# Designing a minibinder against a spermine/spermidine acetyltransferase

How do you grip a protein surface that is both acidic and greasy? Carboxylates need partners to compensate for the water they lose, while the prolines and valine beside them favor nonpolar company. That is the problem posed by this site on a spermine/spermidine acetyltransferase from Acholeplasmataceae.

Here is the target: MEYIEIDKKHPPLEVLNLTLKDNQKAYLDPLPVMLKEYENKDQWKAFSIHLDDECHTTIGFAISGRHGNHNTWIEDLMIDKNYQGKGYGTEAIKHLITFLVDTYHIKHVYLSCCSTNTYAFNIYSKLGFKKTNRVNEYNEDILVYTVK

And here is our starting minibinder, 87 residues long: SDDEERFRRLARVFRRIIAAAEEHGGDPRLIRMLEDVIEGRSPDDLYWRAIRRVLRHLRRRGDEELYKLILRIVLEPRDFDVALPSQ

The two are predicted to dock like this:
Amino acid sequence: MEYIEIDKKHPPLEVLNLTLKDNQKAYLDPLPVMLKEYENKDQWKAFSIHLDDECHTTIGFAISGRHGNHNTWIEDLMIDKNYQGKGYGTEAIKHLITFLVDTYHIKHVYLSCCSTNTYAFNIYSKLGFKKTNRVNEYNEDILVYTVK
Amino acid sequence: SDDEERFRRLARVFRRIIAAAEEHGGDPRLIRMLEDVIEGRSPDDLYWRAIRRVLRHLRRRGDEELYKLILRIVLEPRDFDVALPSQ
């Protein structure tokens, strides 16, 4: 897959047209709202995710970055509903971990996951994310991955 | 600026939704979340975080009509020409 940094202020239409399954919409904010929150934050990067096919099909979106000097985060990761269940989400998380470590040289990568979002939790758990005993401001579990 | 006009339109709509909810024994958590947006605690990430809380709350309740209305107002408030719930 190819990962392209996007302009948060002028997101591509292909990114705006990404869709979720109906049962997933409660766990992720609408993409335009997320982009508005992060559009002036230089330590946060937004990426479009593409297949290596002839059309470079846009299949996903991610926001990741740094909070201070000690914490890196995968703030948002979305794979379009038509491309889920194919390992693309797992591959994207691995890429984002590598990107964050290479960019900021911090060994701890954090994310939040609602306790009822079993689809996302199973992916994170299999990758080695561990629950912390903390929650974010939305009362979602904070998970951590520690790079060896 | 366009952001100031957007906030004023959003605040007017949110105040009317709050008033309607208060008159009919509405959802106090929703009222508090809408008040957090209106208070203008930050024109950057705190506003959008408060809006995210509102949208997540409405989605989890299954209130699709109000969810779509707020999302439209937040994203395109200047072009919004939809009747408000508390007319």
């Amino acid at each position: 897959m190819e990962y392209i940094e996007i302009d948060k202020k002028h997101p591509p239409l292909e990114v705006l047209n990404l869709t979720l399954k109906d049962n997933q919409k409660a766990y992720l904010d609408p993409l335009p709202v997320m982009l508005k929150e992060y559009e002036n934050k230089d330590q946060w990067k937004a990426f479009s995710i593409h297949l290596d096919d002839e059309c470079h099909t846009t299949i996903g979106f991610a926001i990741s970055g740094r909070h201070g000097n000690h914490n890196t985060w995968i703030e948002d990761l979305m794979i379009d509903k038509n491309y889920q269940g194919k390992g693309y989400g797992t591959e994207a998380i691995k890429h984002l971990i590598t990107f964050l470590v290479d960019t900021y040289h911090i060994k701890h990568v954090y994310l939040s996951c609602c306790s009822t979002n079993t689809y996302a939790f199973n992916i994170y758990s299999k990758l080695g994310f561990k629950k912390t005993n903390r929650v974010n401001e939305y009362n979602e579990d904070i998970l951590v991955y520690t790079v060896k | 600026s366009d952001d100031e006009e957007r906030f004023r339109r959003l605040a007017r709509v949110f105040r009317r939704i709050i008033a309607a909810a208060e008159e009919h024994g509405g959802d106090p958590r929703l009222i508090r979340m809408l008040e957090d947006v209106i208070e203008g605690r930050s024109p950057d990430d705190l506003y959008w975080r408060a809006i995210r809380r509102v949208l997540r709350h409405l989605r989890r309740r299954g209130d699709e009509e109000l969810y779509k209305l707020i999302l439209r107002i937040v994203l395109e408030p200047r072009d919004f020409d939809v009747a408000l719930p508390s007319q």

Every structure and effect we discuss is predicted, and none is measured.

The binder meets the target mainly through its arginine-rich third helix. Each candidate is built on the best design so far, which we call the template, and compared with it.

## 1. Ile51→Val and Arg60→Leu

We begin on helix 3, where Ile51 grazes the target's Val33 and Arg60 forms a salt bridge with its Glu140. With both changes in place, the binder is predicted to bind about as before, so we keep the template. Val51 still grazes Val33, Leu60 finds no steady partner, and the binder's Leu75 gains contact with Val33. That salt bridge appears dispensable.

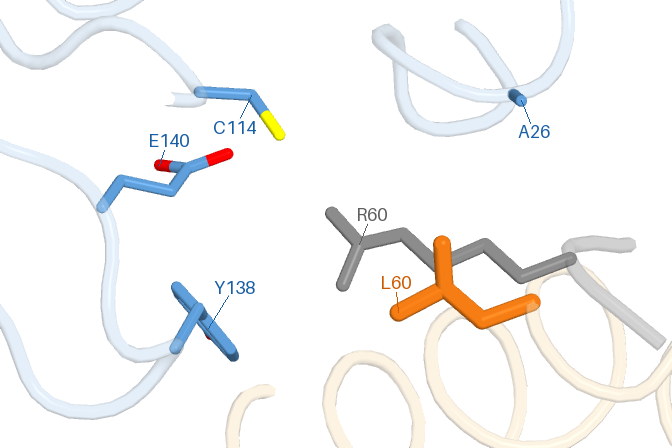
Arg60→Leu near the target's Tyr138 and Glu140, with the old side chain gray, the new one orange and target residues blue. Each close-up shows one of several predicted models, with close polar atoms joined by dashes; the text counts only contacts that most of the models share.

## 2. Arg6→Met, Arg60→Tyr and Leu71→Arg

Arg6, on helix 1, has no steady target contact; Arg60 pairs with the target's Glu140, and Leu71, on helix 4, rests against its Pro30. Relative to the template, these changes seem to disfavor the modelled complex. No reliable binding arrangement emerges. A charge beside the nonpolar proline is a plausible culprit, though we have not isolated it.

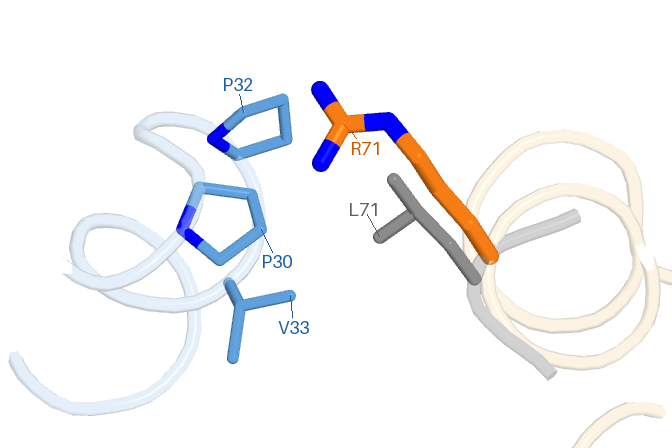
Leu71→Arg near the target's Pro30, Pro32 and Val33, with the designs superimposed.

## 3. Asp45→Glu and Arg52→Gln

On helix 3, Asp45 pairs with the target's Lys41. Arg52 forms salt bridges with the target's Asp29, Glu37 and Glu75 and lies against Val33, Met34 and Tyr138. In silico, these changes should lower affinity sharply. The binder can no longer be placed with confidence. Glu45 keeps its charge, so suspicion falls on neutral Gln52, which cannot balance the clustered carboxylates.

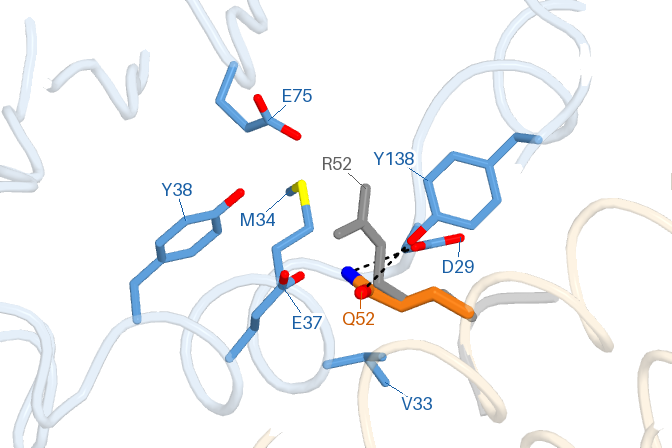
Arg52→Gln among the target's Asp29, Glu37 and Glu75.

## 4. Ala83→Tyr

Ala83, on helix 5, makes no steady contact with the target. Tyrosine here is expected to raise affinity, and this candidate becomes the template.

Tyr83 lies against the target's Pro30 and Pro32 and hydrogen-bonds to its Leu31 backbone. The binder's Ile51, Asp79 and Val82 also settle against Val33, Pro32 and Leu16, respectively. Tyrosine probably suits this spot because it offers both a flat ring for the prolines and a hydrogen-bonding group.

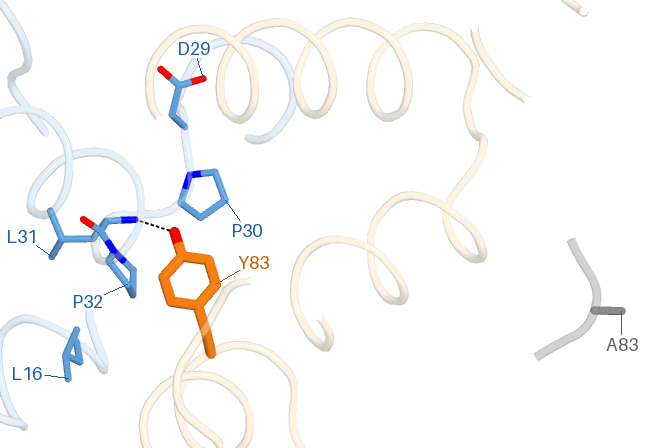
Ala83→Tyr beside the target's Pro30, Leu31 and Pro32, with the designs superimposed.

## 5. Ile51→Lys

Ile51 now sits against the target's Val33. In terms of predicted binding, lysine is a long step backward from the template. We get no dependable model of the complex. Since valine was tolerated earlier, the likely trouble is burying a charge in a nonpolar spot, however acidic the surroundings.

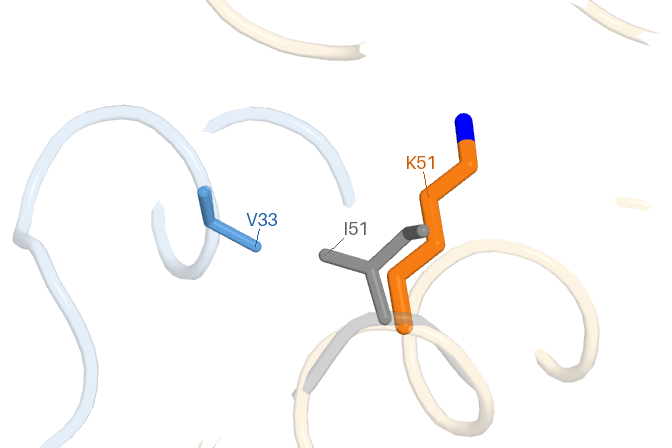
Ile51→Lys beside the target's Val33.

## 6. Leu71→Phe, Asp79→Asn and Tyr83→Glu

These binder residues all cover the target's prolines: Leu71 touches Pro30, Asp79 touches Pro32, and Tyr83 touches both while bonding to the Leu31 backbone. Once the changes are made, the binder is predicted to bind far more loosely. Its position becomes uncertain. Trading the tyrosine ring for a carboxylate could explain this, but the other changes may contribute.

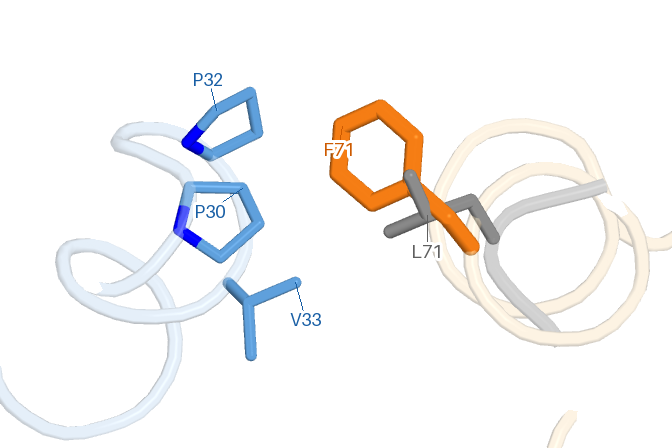
Leu71→Phe near the target's Pro30, Pro32 and Val33.

## 7. Arg53→Lys, Arg56→Gln and Arg59→Glu

Along helix 3, Arg53 and Arg56 lean on the target's Tyr138, Arg56 bridges its Asp29 and Glu140, and Arg59 touches its Ala26. Compared with the template, this candidate seems to strongly disfavor the computed complex. No convincing arrangement remains. Together, the changes strip positive charge from a helix facing acidic residues, which is the likely cost.

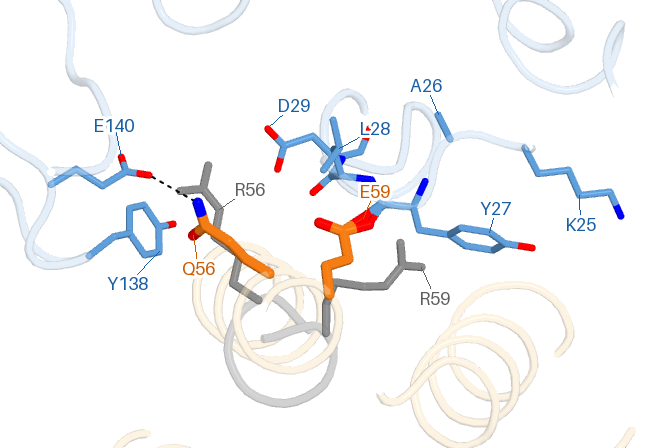
Arg56→Gln and Arg59→Glu near the target's Ala26, Asp29, Tyr138 and Glu140.

## 8. Arg56→Lys

Now Arg56 changes alone, keeping its charge beside the target's Asp29, Glu140 and Tyr138. In silico, lysine should lower affinity.

Lys56 retains the salt bridges and the tyrosine contact but fits less closely against Asp29. Elsewhere, the binder's Ile51, Asp79 and Val82 lose their contacts. Arginine's broad, flat guanidinium may hold the helix in a way that charge alone cannot.

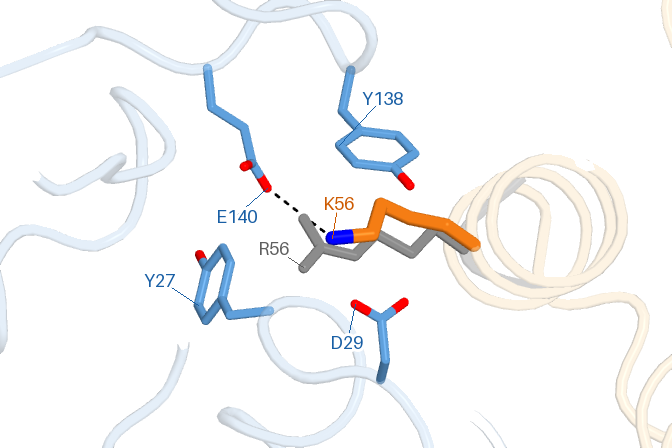
Arg56→Lys near the target's Asp29, Tyr138 and Glu140.

## 9. Asp3→Glu and Glu22→Arg

Both residues sit on helix 1, without steady target contacts. The pair of changes is expected to raise affinity, and we carry both into the template. Neither new side chain engages the target, and the binder's Asp79 loses contact with Pro32, so the contacts do not explain the gain.

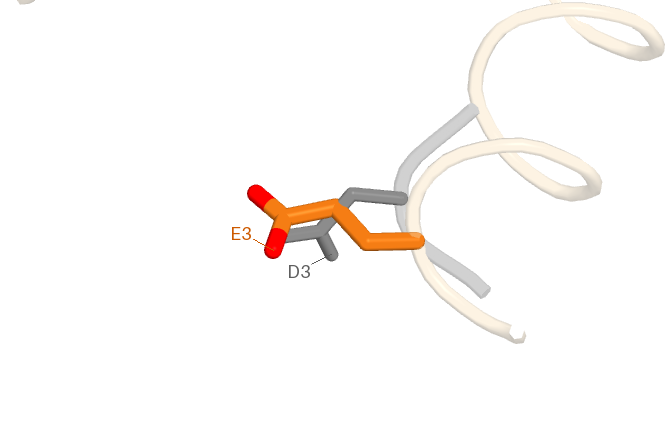
Asp3→Glu, with no target residue close enough to draw.

## 10. Arg52→Gln, Arg53→Tyr and Tyr83→Trp

Arg52 pairs with the target's Asp29, Glu37 and Glu75, Arg53 touches its Tyr138, and Tyr83 covers its prolines. For predicted binding, this combination falls far behind the template. The model cannot settle on a placement. Gln52 again accompanies a large loss, which fits a need for positive charge there, although it never appears alone.

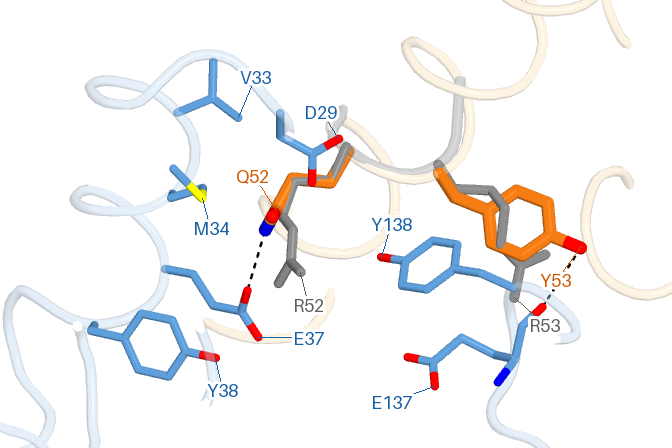
Arg52→Gln and Arg53→Tyr near the target's Asp29, Glu37 and Tyr138.

## 11. Arg59→Lys

In this template, Arg59 lies along the target's Lys25 and Ala26 and hydrogen-bonds to the Lys25 backbone. With lysine in its place, the binder is predicted to hold the target far more loosely. We lose any trustworthy arrangement. Arginine may reach the backbone more readily, but that hardly accounts for so large an effect.

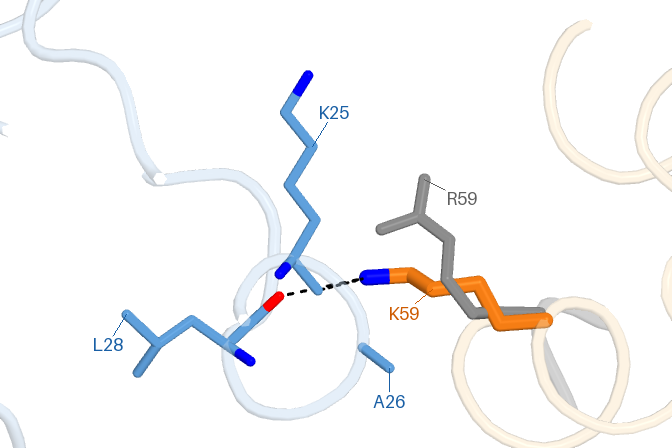
Arg59→Lys near the target's Lys25, Ala26 and Leu28.

## 12. Arg29→Gln and Leu71→Phe

The binder's Arg29, on helix 2, brushes the target's Glu137, while Leu71 rests on its Pro30. Relative to the template, these changes seem to disfavor association in the model. Both contacts survive, and the binder's Tyr83 adds one with Leu31. Weaker attraction to Glu137 or the bulkier ring could be responsible; the contacts do not decide it.

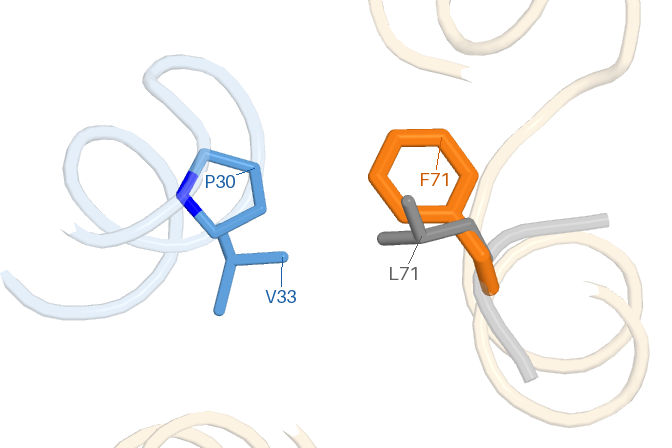
Leu71→Phe near the target's Pro30 and Val33.

## 13. Leu55→Tyr, Arg59→His and Tyr83→Leu

Leu55, on helix 3, touches the target's Pro30, Arg59 meets its Lys25 and Ala26, and Tyr83 spans its Pro30 and Pro32. In silico, these changes should cut affinity greatly. No well-defined complex emerges. Crowding at position 55, a shorter reach at 59 and the missing ring at 83 are all possible causes.

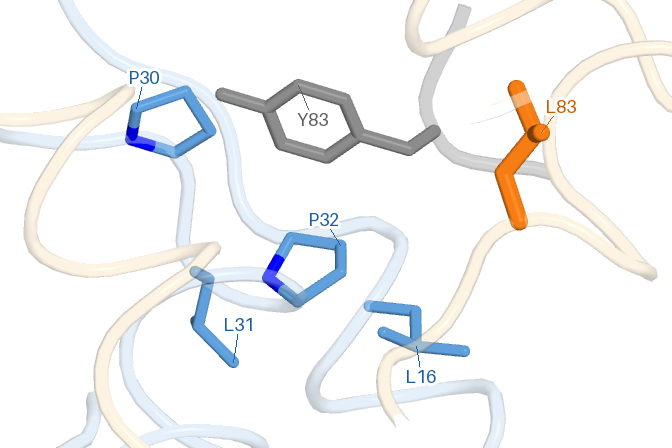
Tyr83→Leu near the target's Pro30, Leu31 and Pro32, with the designs superimposed.

## 14. Arg29→Tyr and Asp79→Arg

The binder's Arg29 and Asp79 only skim the target, at Glu137 and Leu16 respectively. These changes are expected to lower affinity substantially. The binder's placement becomes unreliable. Such light contacts do not explain the loss, although a long, charged Arg79 might fit poorly beside the leucine.

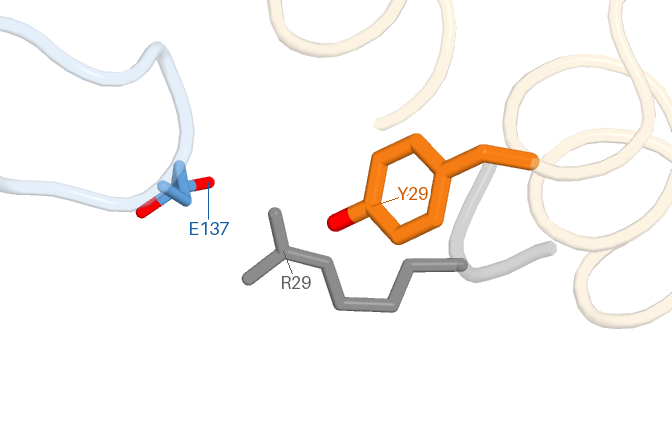
Arg29→Tyr near the target's Glu137, with the designs superimposed.

## 15. Arg53→Gly and Arg56→Ala

Both arginines touch the target's Tyr138, and Arg56 pairs with its Asp29 and Glu140. In terms of computed binding, this is a major step back from the template. No credible arrangement is found. These tiny residues can neither cover the ring nor form salt bridges, and glycine may also destabilize helix 3.

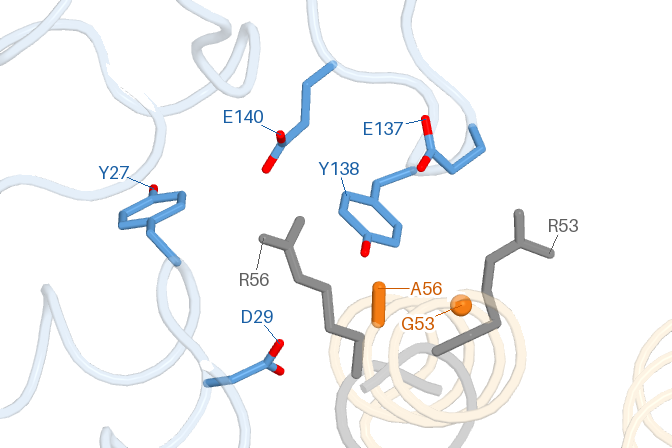
Arg53→Gly and Arg56→Ala near the target's Asp29, Tyr138 and Glu140.

## 16. Ile51→Val, Arg59→Glu and Tyr67→Met

Ile51 touches the target's Val33, Arg59 bonds to its Lys25 backbone, and Tyr67, on helix 4, grazes its Pro30. Once these changes are in, the binder is predicted to bind more loosely.

Val51 and Met67 make no steady contact, and the binder's Asp45 draws back from Lys41. Glu59 stays against Lys25 and Ala26 without the hydrogen bond. These small losses probably add up. Notice that this candidate suffers less than lysine alone at 59, so charge cannot explain that position.

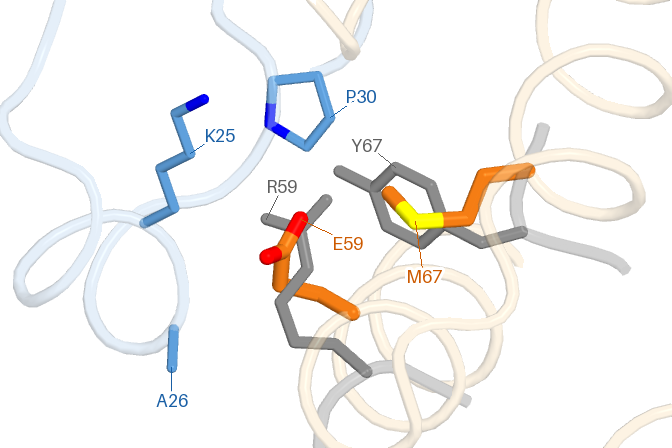
Arg59→Glu and Tyr67→Met near the target's Lys25, Ala26 and Pro30.

## 17. Leu46→Glu

Leu46 is on helix 3 but has no steady target partner. Glutamate seems to leave predicted complex formation unaffected, and the template stays. Glu46 has no partner either, which probably explains why an acid is tolerated here.

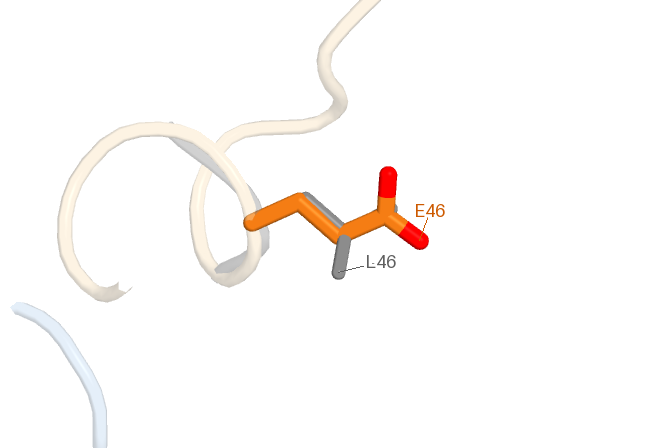
Leu46→Glu, with no target residue close enough to draw.

## 18. Phe7→Arg, Arg16→Glu and Val82→Lys

The binder's Phe7 and Arg16, on helix 1, make no steady target contact, while Val82, on helix 5, touches the target's Leu13 and Leu16. In silico, these changes should raise affinity, and all three enter the template.

Lys82 hydrogen-bonds to the target's Asn17 and Leu16 backbone. The binder's Tyr83 regains its bond to Leu31 and Asp45 meets Glu37, while Leu71 leaves Pro30. Lysine's reach and hydrogen-bonding tip are a plausible source of the gain, but Arg7 and Glu16 could help without touching the target.

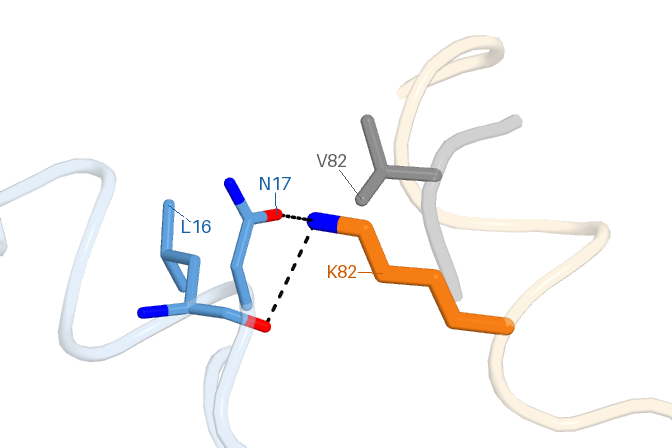
Val82→Lys near the target's Leu16 and Asn17, with the designs superimposed.

## What this target wants

That last candidate is our best, predicted to bind far better than the start, with a confidently modelled interface. It carries Asp3→Glu, Phe7→Arg, Arg16→Glu, Glu22→Arg, Val82→Lys and Ala83→Tyr.

Its sequence is: SDEEERRRRLARVFREIIAAAREHGGDPRLIRMLEDVIEGRSPDDLYWRAIRRVLRHLRRRGDEELYKLILRIVLEPRDFDKYLPSQ

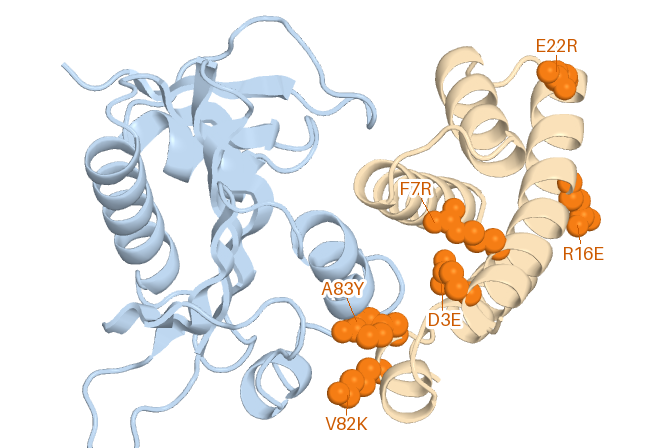
The final complex, with the target pale blue, the binder pale orange and side chains that differ from the start as orange spheres.

The predictions favor arginines on helix 3: Arg52 for the target's Asp29, Glu37 and Glu75, Arg56 for its Asp29 and Glu140, and Arg59 for the loop around its Ala26. The binder's Arg49, Arg53, Asp45 and Trp48 complete this face, though none is tested alone.

Over the target's Pro30, Pro32 and Val33, the predictions favor nonpolar cover from Ile51, Leu55 and Leu75. They also favor a ring that can hydrogen-bond, Tyr83, and more tentatively a long donor, Lys82, beside the target's Asn17.

Binder positions 46 and 60 appear more forgiving. The models advise against putting charge at 51, neutralizing 52 or 56, or treating lysine as a stand-in for arginine at 56 or 59.